# Side-chain replacements in a minibinder against a dioxygenase beta subunit

The target is the aromatic-ring-hydroxylating dioxygenase subunit beta from Pseudonocardiaceae.

Target sequence: MTITRDEAEAFLYAEARLADEHRYDEWEELWADEALYWVPAGPGSVADPESQISVIYDNRSRIGLRVAQLKTGKRHSQDPLSTVAHLVSNVEIEATEENGVRTRATFLAVESRIRGLTTWAGTVRHSLVRDGGKIRMSRKVVLLVNRDQPLPTMSFLI

Starting binder sequence: SRLEKKVEELMEEFKKKLEEVKKGDDELSKFIASEIELILDLMDRYKEKGKYKIAKDYEKFFDKLIKRYQ

Co-folded model of the target and the binder:
Amino acid sequence: MTITRDEAEAFLYAEARLADEHRYDEWEELWADEALYWVPAGPGSVADPESQISVIYDNRSRIGLRVAQLKTGKRHSQDPLSTVAHLVSNVEIEATEENGVRTRATFLAVESRIRGLTTWAGTVRHSLVRDGGKIRMSRKVVLLVNRDQPLPTMSFLI
Amino acid sequence: SRLEKKVEELMEEFKKKLEEVKKGDDELSKFIASEIELILDLMDRYKEKGKYKIAKDYEKFFDKLIKRYQ
């Protein structure tokens, strides 16, 4: 069953809300078993992730570990949880497939920490698939506008 | 299944290693033990969901972690 534009948009907004609310287990459940979570660093082409440095480069098992470590670091961190708000906009359908869709969007996230606000912005691409009556993401690629500059650490789900 | 049985064998191996590591009082031993506990919890969760391929994949993170403890 094809994924409609409205379903894809709703997924993107729900994913962002789960990340903002630190609902780590629900966010993790959005992932398909075949998964790529990728945040490249540096000016290189995004066509070959093995040839470049990445902030995040996770398959499904690594996503689980990342979530578990975030949950643990939250309990042992000196800093409180970041307050984060994602804005997802300019959603475009890039491809429609028999059981899935690929999307592109612009995002802005504002992260509040003890020392002030940090802005994160860029292009986000998702591959969404219908899996057992649910929509899941099999791919999320975040291209930060400043990815070729030193990046601050992230303590939230981008 | 064969993959389910392999996951169970790995988890038993990792539990034995965890008990060995927990005998240490130093900061590295505490860190390694806490990471093994995370790995075992993840493996059990995916095993219980029937996702044995994902569960088995945690072996690579365990191997890398133990290499640091050497």

All structures here are computed rather than measured, and every verdict on binding rests on a prediction of the interface.

## L42V and D57A

In the starting binder, the first parent, L42 on helix 2 rests against target G64, L65 and A68, while D57 on helix 3 hydrogen-bonds to target N59 and S61. Shortening both is computed to be strongly unfavorable. No reliable pose emerges, perhaps because nonpolar packing and polar anchoring are weakened together.

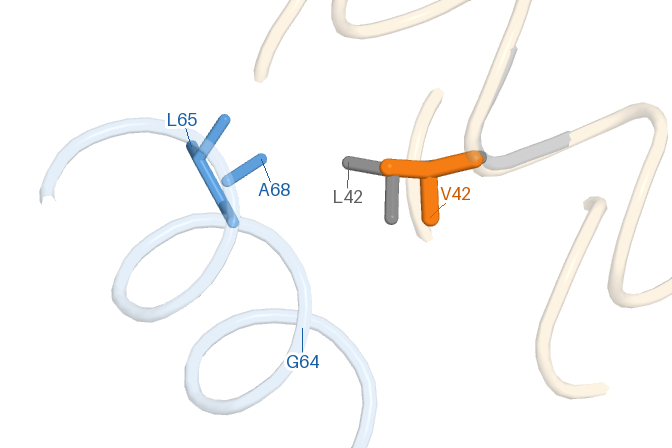
L42V overlaid on the parent's pose beside target G64, L65 and A68, with the old side chain gray, the new one orange and target residues blue. Throughout, dashed lines are the polar contacts of just the one model drawn; the text goes by what most predictions agree on, which may be fewer bonds.

## S34E and F61T

Binder S34 has no stable partner, and F61 lies against target S61, R62 and L65. The design is a better predicted binder and becomes the parent. E34 finds no partner either, T61 only grazes target R62 and L65, and binder L38 now meets target L65. Removing the bulky ring may let the helices settle differently.

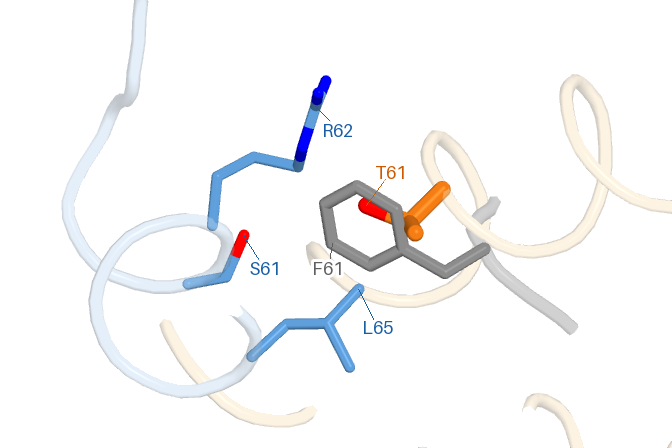
F61T with target S61, R62 and L65.

## E34D and L42Y

Binder E34 makes no lasting contact, whereas L42 covers target G64, L65 and A68. By the model, this design is far less likely to bind. Its placement is uncertain, and tyrosine may be too large for leucine's site.

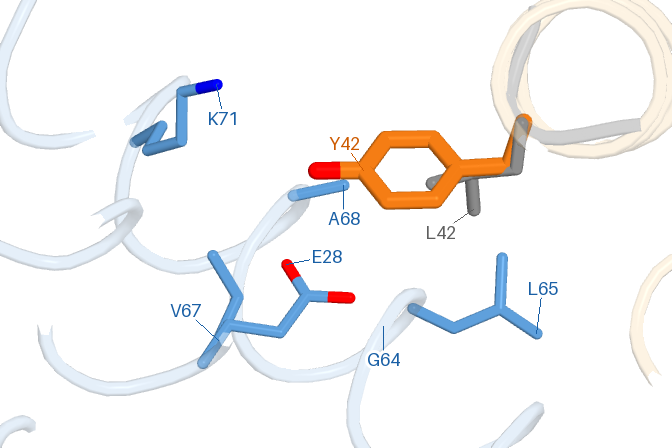
L42Y with target E28, G64, L65, V67, A68 and K71.

## E35Q and R45K

Binder E35 hydrogen-bonds to target Q69, and R45 sits near the likewise positive target K71. These replacements are expected to enhance affinity, and both are carried forward. Q35 preserves the hydrogen bond, while K45 forms a salt bridge with target E28. Exchanging repulsion for attraction is a plausible cause, though neither replacement is tested alone.

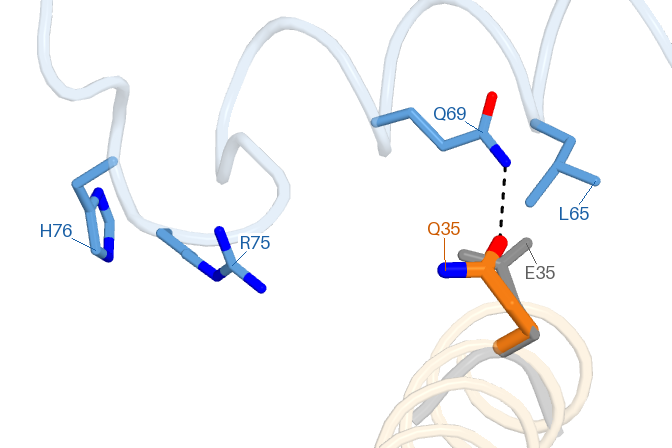
E35Q with target L65, Q69, R75 and H76.

## E27R and K49V

Binder E27 has no regular contact, while K49 forms a salt bridge with target E29. The result is a much poorer predicted binder. It has no dependable pose, possibly because valine cannot pair with the carboxylate.

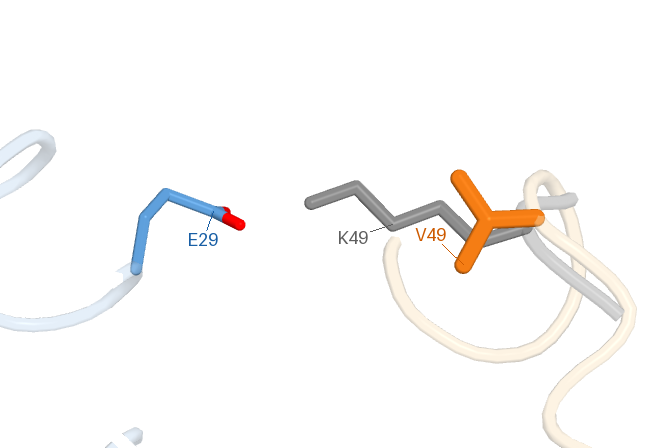
K49V overlaid on the parent's pose beside target E29.

## I39A and Y58L

Binder I39 makes no sustained target contact; Y58 leans on target S61 and hydrogen-bonds to its backbone. The pair is expected to reduce affinity sharply. L58 still touches that serine and binder F62 reaches target L65, but the hydrogen bonds from binder Y58 and Q35 disappear, as does that from Y46 to target R60. Such scattered losses suggest that I39 may brace the binder itself.

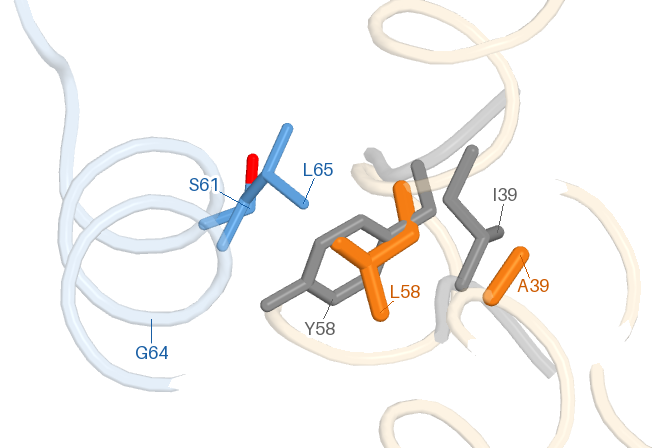
Y58L and I39A with target S61, G64 and L65.

## E27D and F31H

Neither E27 nor F31 of the binder steadily engages the target. Predicted binding is essentially unchanged, and the parent is retained. The new residues also lack partners, which probably explains the tolerance, although binder T61 loses touch with target R62.

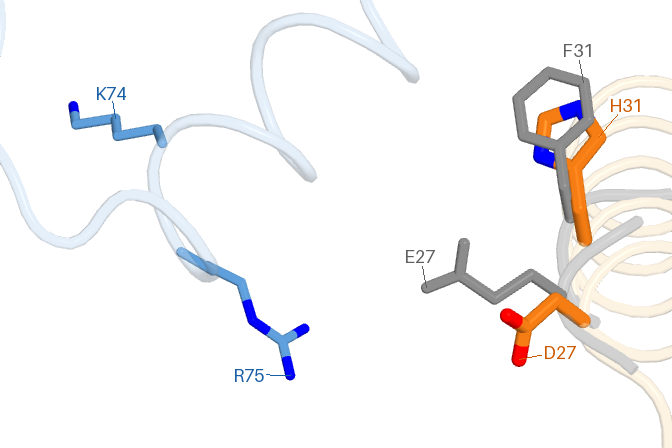
E27D and F31H with target K74 and R75.

## L38E and K51R

Binder L38 contacts target L65 and Q69, and the loop residue K51 forms a salt bridge with target D33. The replacements are computed to be highly unfavorable. E38 lies against target L65 and A68, while R51 pairs with target E29 and D33 but approaches the positive R136. The pose shifts, adding hydrogen bonds to target S61 and breaking the bridge from binder K45 to target E28. A carboxylate probably suits this nonpolar patch poorly.

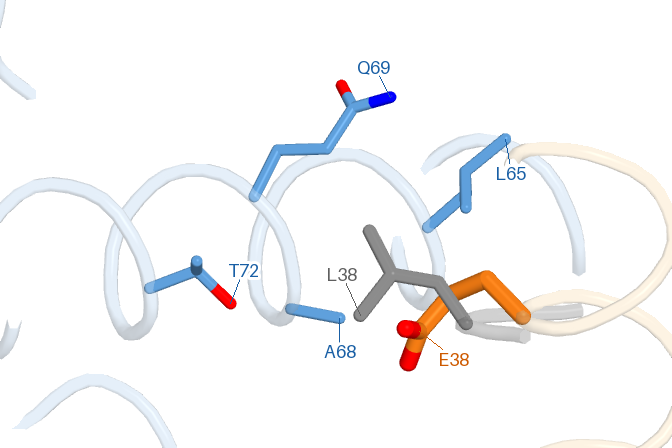
L38E with target L65, A68, Q69 and T72.

## Q35E and K49A

Binder Q35 hydrogen-bonds to target Q69, and K49 pairs with target E29. The model finds this design much less likely to bind. E35 keeps the hydrogen bond but A49 reaches nothing, making the missing salt bridge the likelier cause.

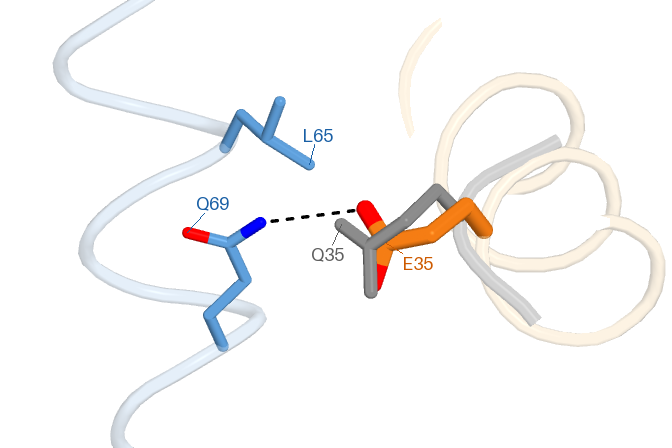
Q35E with target L65 and Q69.

## K45P and D57Q

Binder K45 pairs with target E28, while D57 bonds to target N59 and S61. A large reduction in affinity is expected. The model cannot place the binder with confidence; proline may distort helix 2, and glutamine may overreach aspartate's partners.

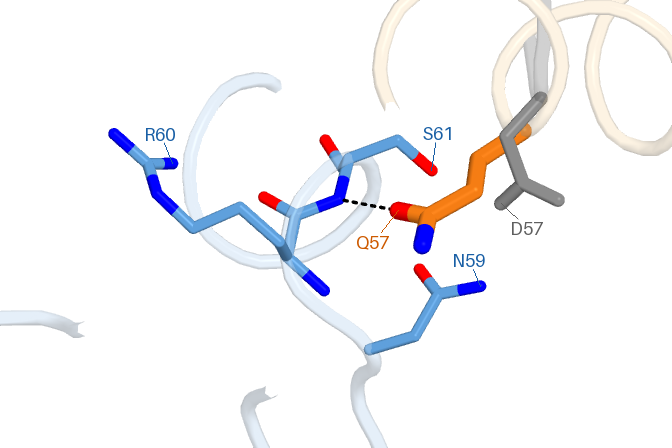
D57Q with target N59, R60 and S61.

## Q35E and L42A

Binder Q35 bonds to target Q69, and L42 sits on target G64, L65 and A68. This design is a poorer predicted binder. E35 retains its bond and adds a salt bridge to target R75, but A42 loses contact, and binder I39 displaces L38 on target L65. The added charge pair apparently cannot repay the lost packing.

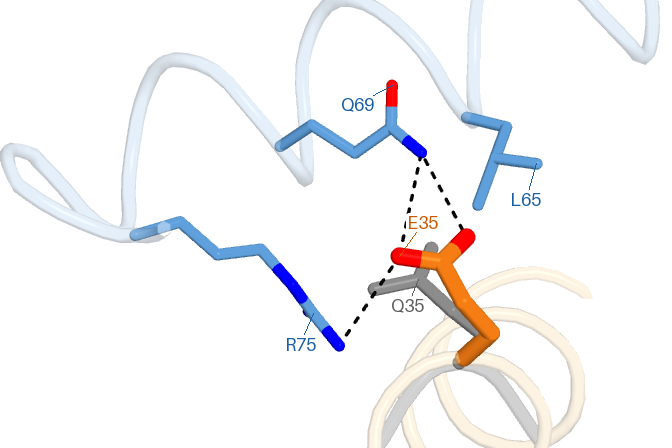
Q35E with target L65, Q69 and R75.

## L38N and K49E

In the parent, L38 meets target L65 and Q69, and K49 bridges to target E29. Replacing both is computed to be very unfavorable. N38 touches only target A68, which binder L42 relinquishes, and E49 has no partner. Reduced nonpolar cover and an acid near an acidic surface could both contribute.

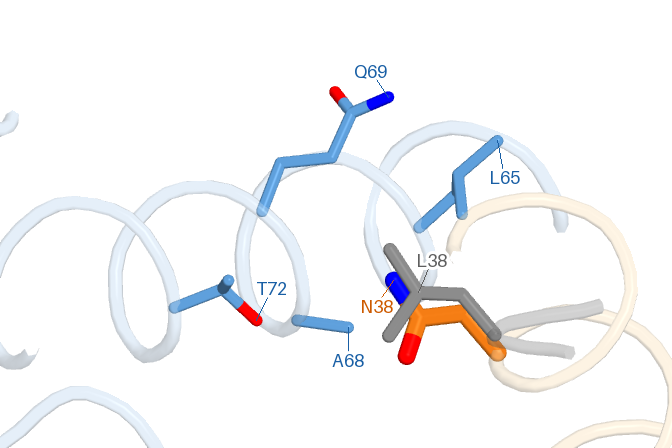
L38N with target L65, A68, Q69 and T72.

## F31L and I54A

Binder F31 has no consistent partner, whereas I54 nestles among target D33, R60 and S61. The design is far less likely to bind, according to the model. No convincing pose remains. Since position 31 tolerates histidine, the loss of isoleucine's bulk is the more probable explanation.

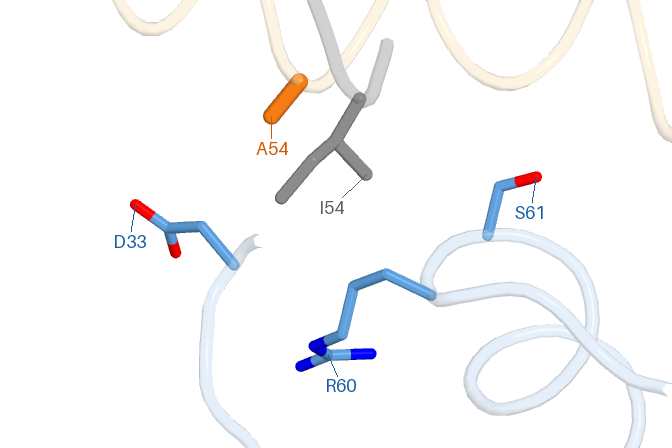
I54A with target D33, R60 and S61.

## E8I, L10K, E34W and Y58L

Binder E8 and L10, on helix 1, make no steady target contact; E34 brushes target T72, and Y58 bonds to the backbone of target S61. Together the replacements are computed to be favorable, and all four enter the parent.

W34 hydrogen-bonds to target T72 and lies across it and G73, while binder L38 also gains contact with that threonine. I8 and K10 remain unengaged, and L58 keeps only the packing on target S61. The indole plausibly extends the interface, although its contribution is not isolated. The presence of L58 here also suggests that I39A drove the earlier predicted loss.

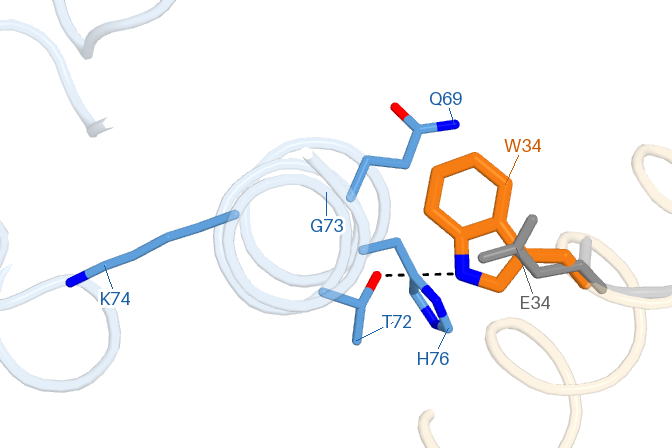
E34W with target Q69, T72, G73, K74 and H76.

## K45N and Y46T

Binder K45 forms a salt bridge with target E28, and Y46 hydrogen-bonds to target E28 and R60. Affinity is expected to fall steeply. The pose is unresolved, perhaps because the shorter side chains cannot reach these charged partners.

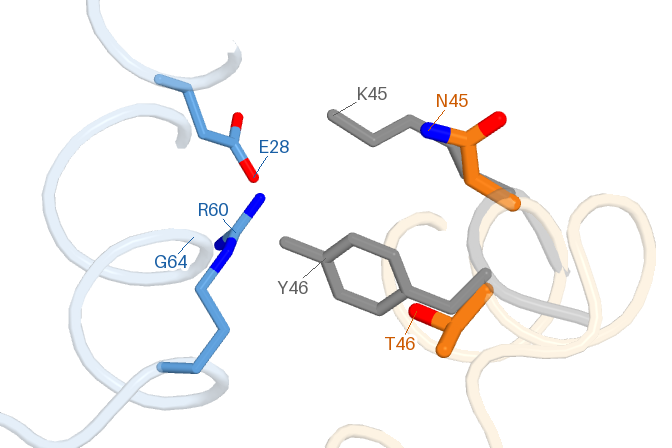
Y46T and K45N overlaid on the parent's pose beside target E28, R60 and G64.

## L42W and L58F

Binder L42 contacts target G64, L65 and A68, and L58 contacts target S61. The aromatic pair gives a far poorer predicted binder. No trustworthy pose is found. Position 58 has already accommodated tyrosine, so crowding by W42 seems the likelier problem.

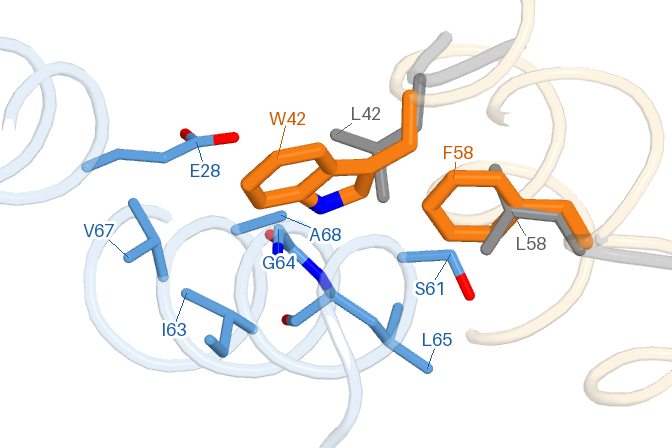
L42W and L58F overlaid on the parent's pose beside target E28, S61, I63, G64, L65, V67 and A68.

## L38V, K45N, Y46W and D57L

Binder L38 now spans target L65, A68, Q69 and T72; K45 and Y46 hold target E28, and D57 bonds to target N59 and S61. The combination is computed to be strongly unfavorable. With no secure pose and several anchors altered, the cause cannot be assigned to one replacement.

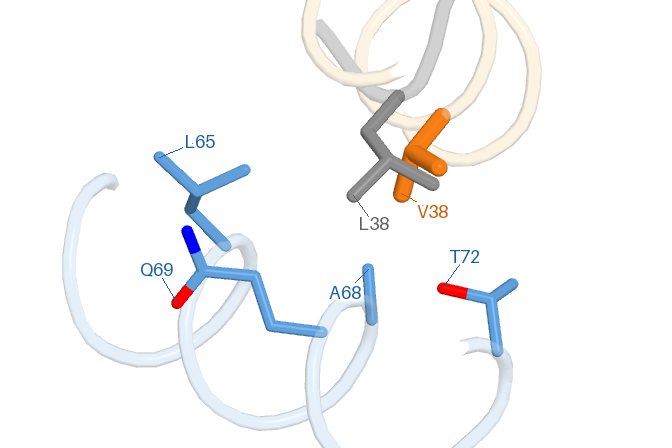
L38V overlaid on the parent's pose beside target L65, A68, Q69 and T72.

## L38W and D57N

Binder L38 lies along the target helix from L65 to T72, while D57 engages target N59 and S61. By the model, binding becomes much less likely. The pose is again indeterminate. Tryptophan may crowd the helix, and neutral asparagine may be a weaker hydrogen-bond acceptor than aspartate.

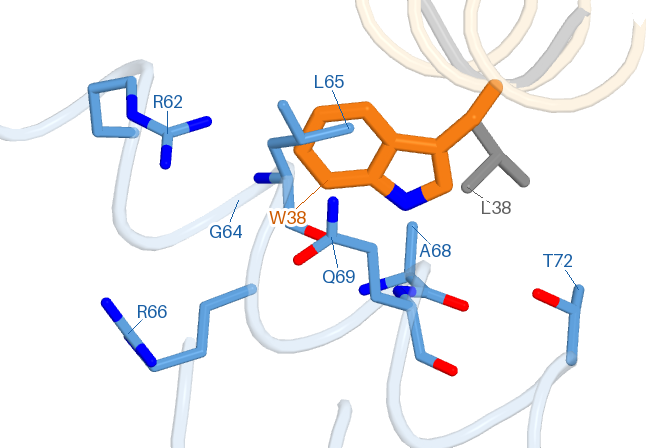
L38W overlaid on the parent's pose beside target R62, G64, L65, R66, A68, Q69 and T72.

## The final design and what the target favors

The best design carries E8I, L10K, S34W, E35Q, R45K, Y58L and F61T. It is a far better predicted binder than the starting sequence, with a confidently modelled interface.

Final binder sequence: SRLEKKVIEKMEEFKKKLEEVKKGDDELSKFIAWQIELILDLMDKYKEKGKYKIAKDLEKTFDKLIKRYQ

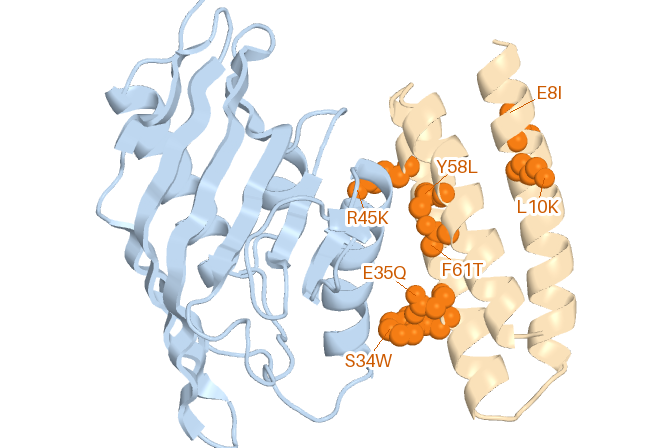
The final complex, with the target pale blue, the binder pale orange and side chains that differ from the start shown as orange spheres.

The predictions favor medium-sized nonpolar side chains at the center: binder L38 and L42 along target G64 to T72, and I54 against target D33, R60 and S61. At one end, they favor a broad, hydrogen-bonding W34 over target T72 and G73, with Q35 bonded to target Q69. Toward the other, binder K45, K49 and K51 complement target E28, E29 and D33. Binder Y46 bonds to target E28 and R60, and D57 to target N59 and S61, while leucine and threonine suffice at binder positions 58 and 61.

Because replacements always come in groups, the cautions are inferences. The predictions argue against shrinking or enlarging binder L38 and L42, making position 38 polar, removing the positive charge at 45 or 49, trimming I39 or I54, and substituting Y46 or D57.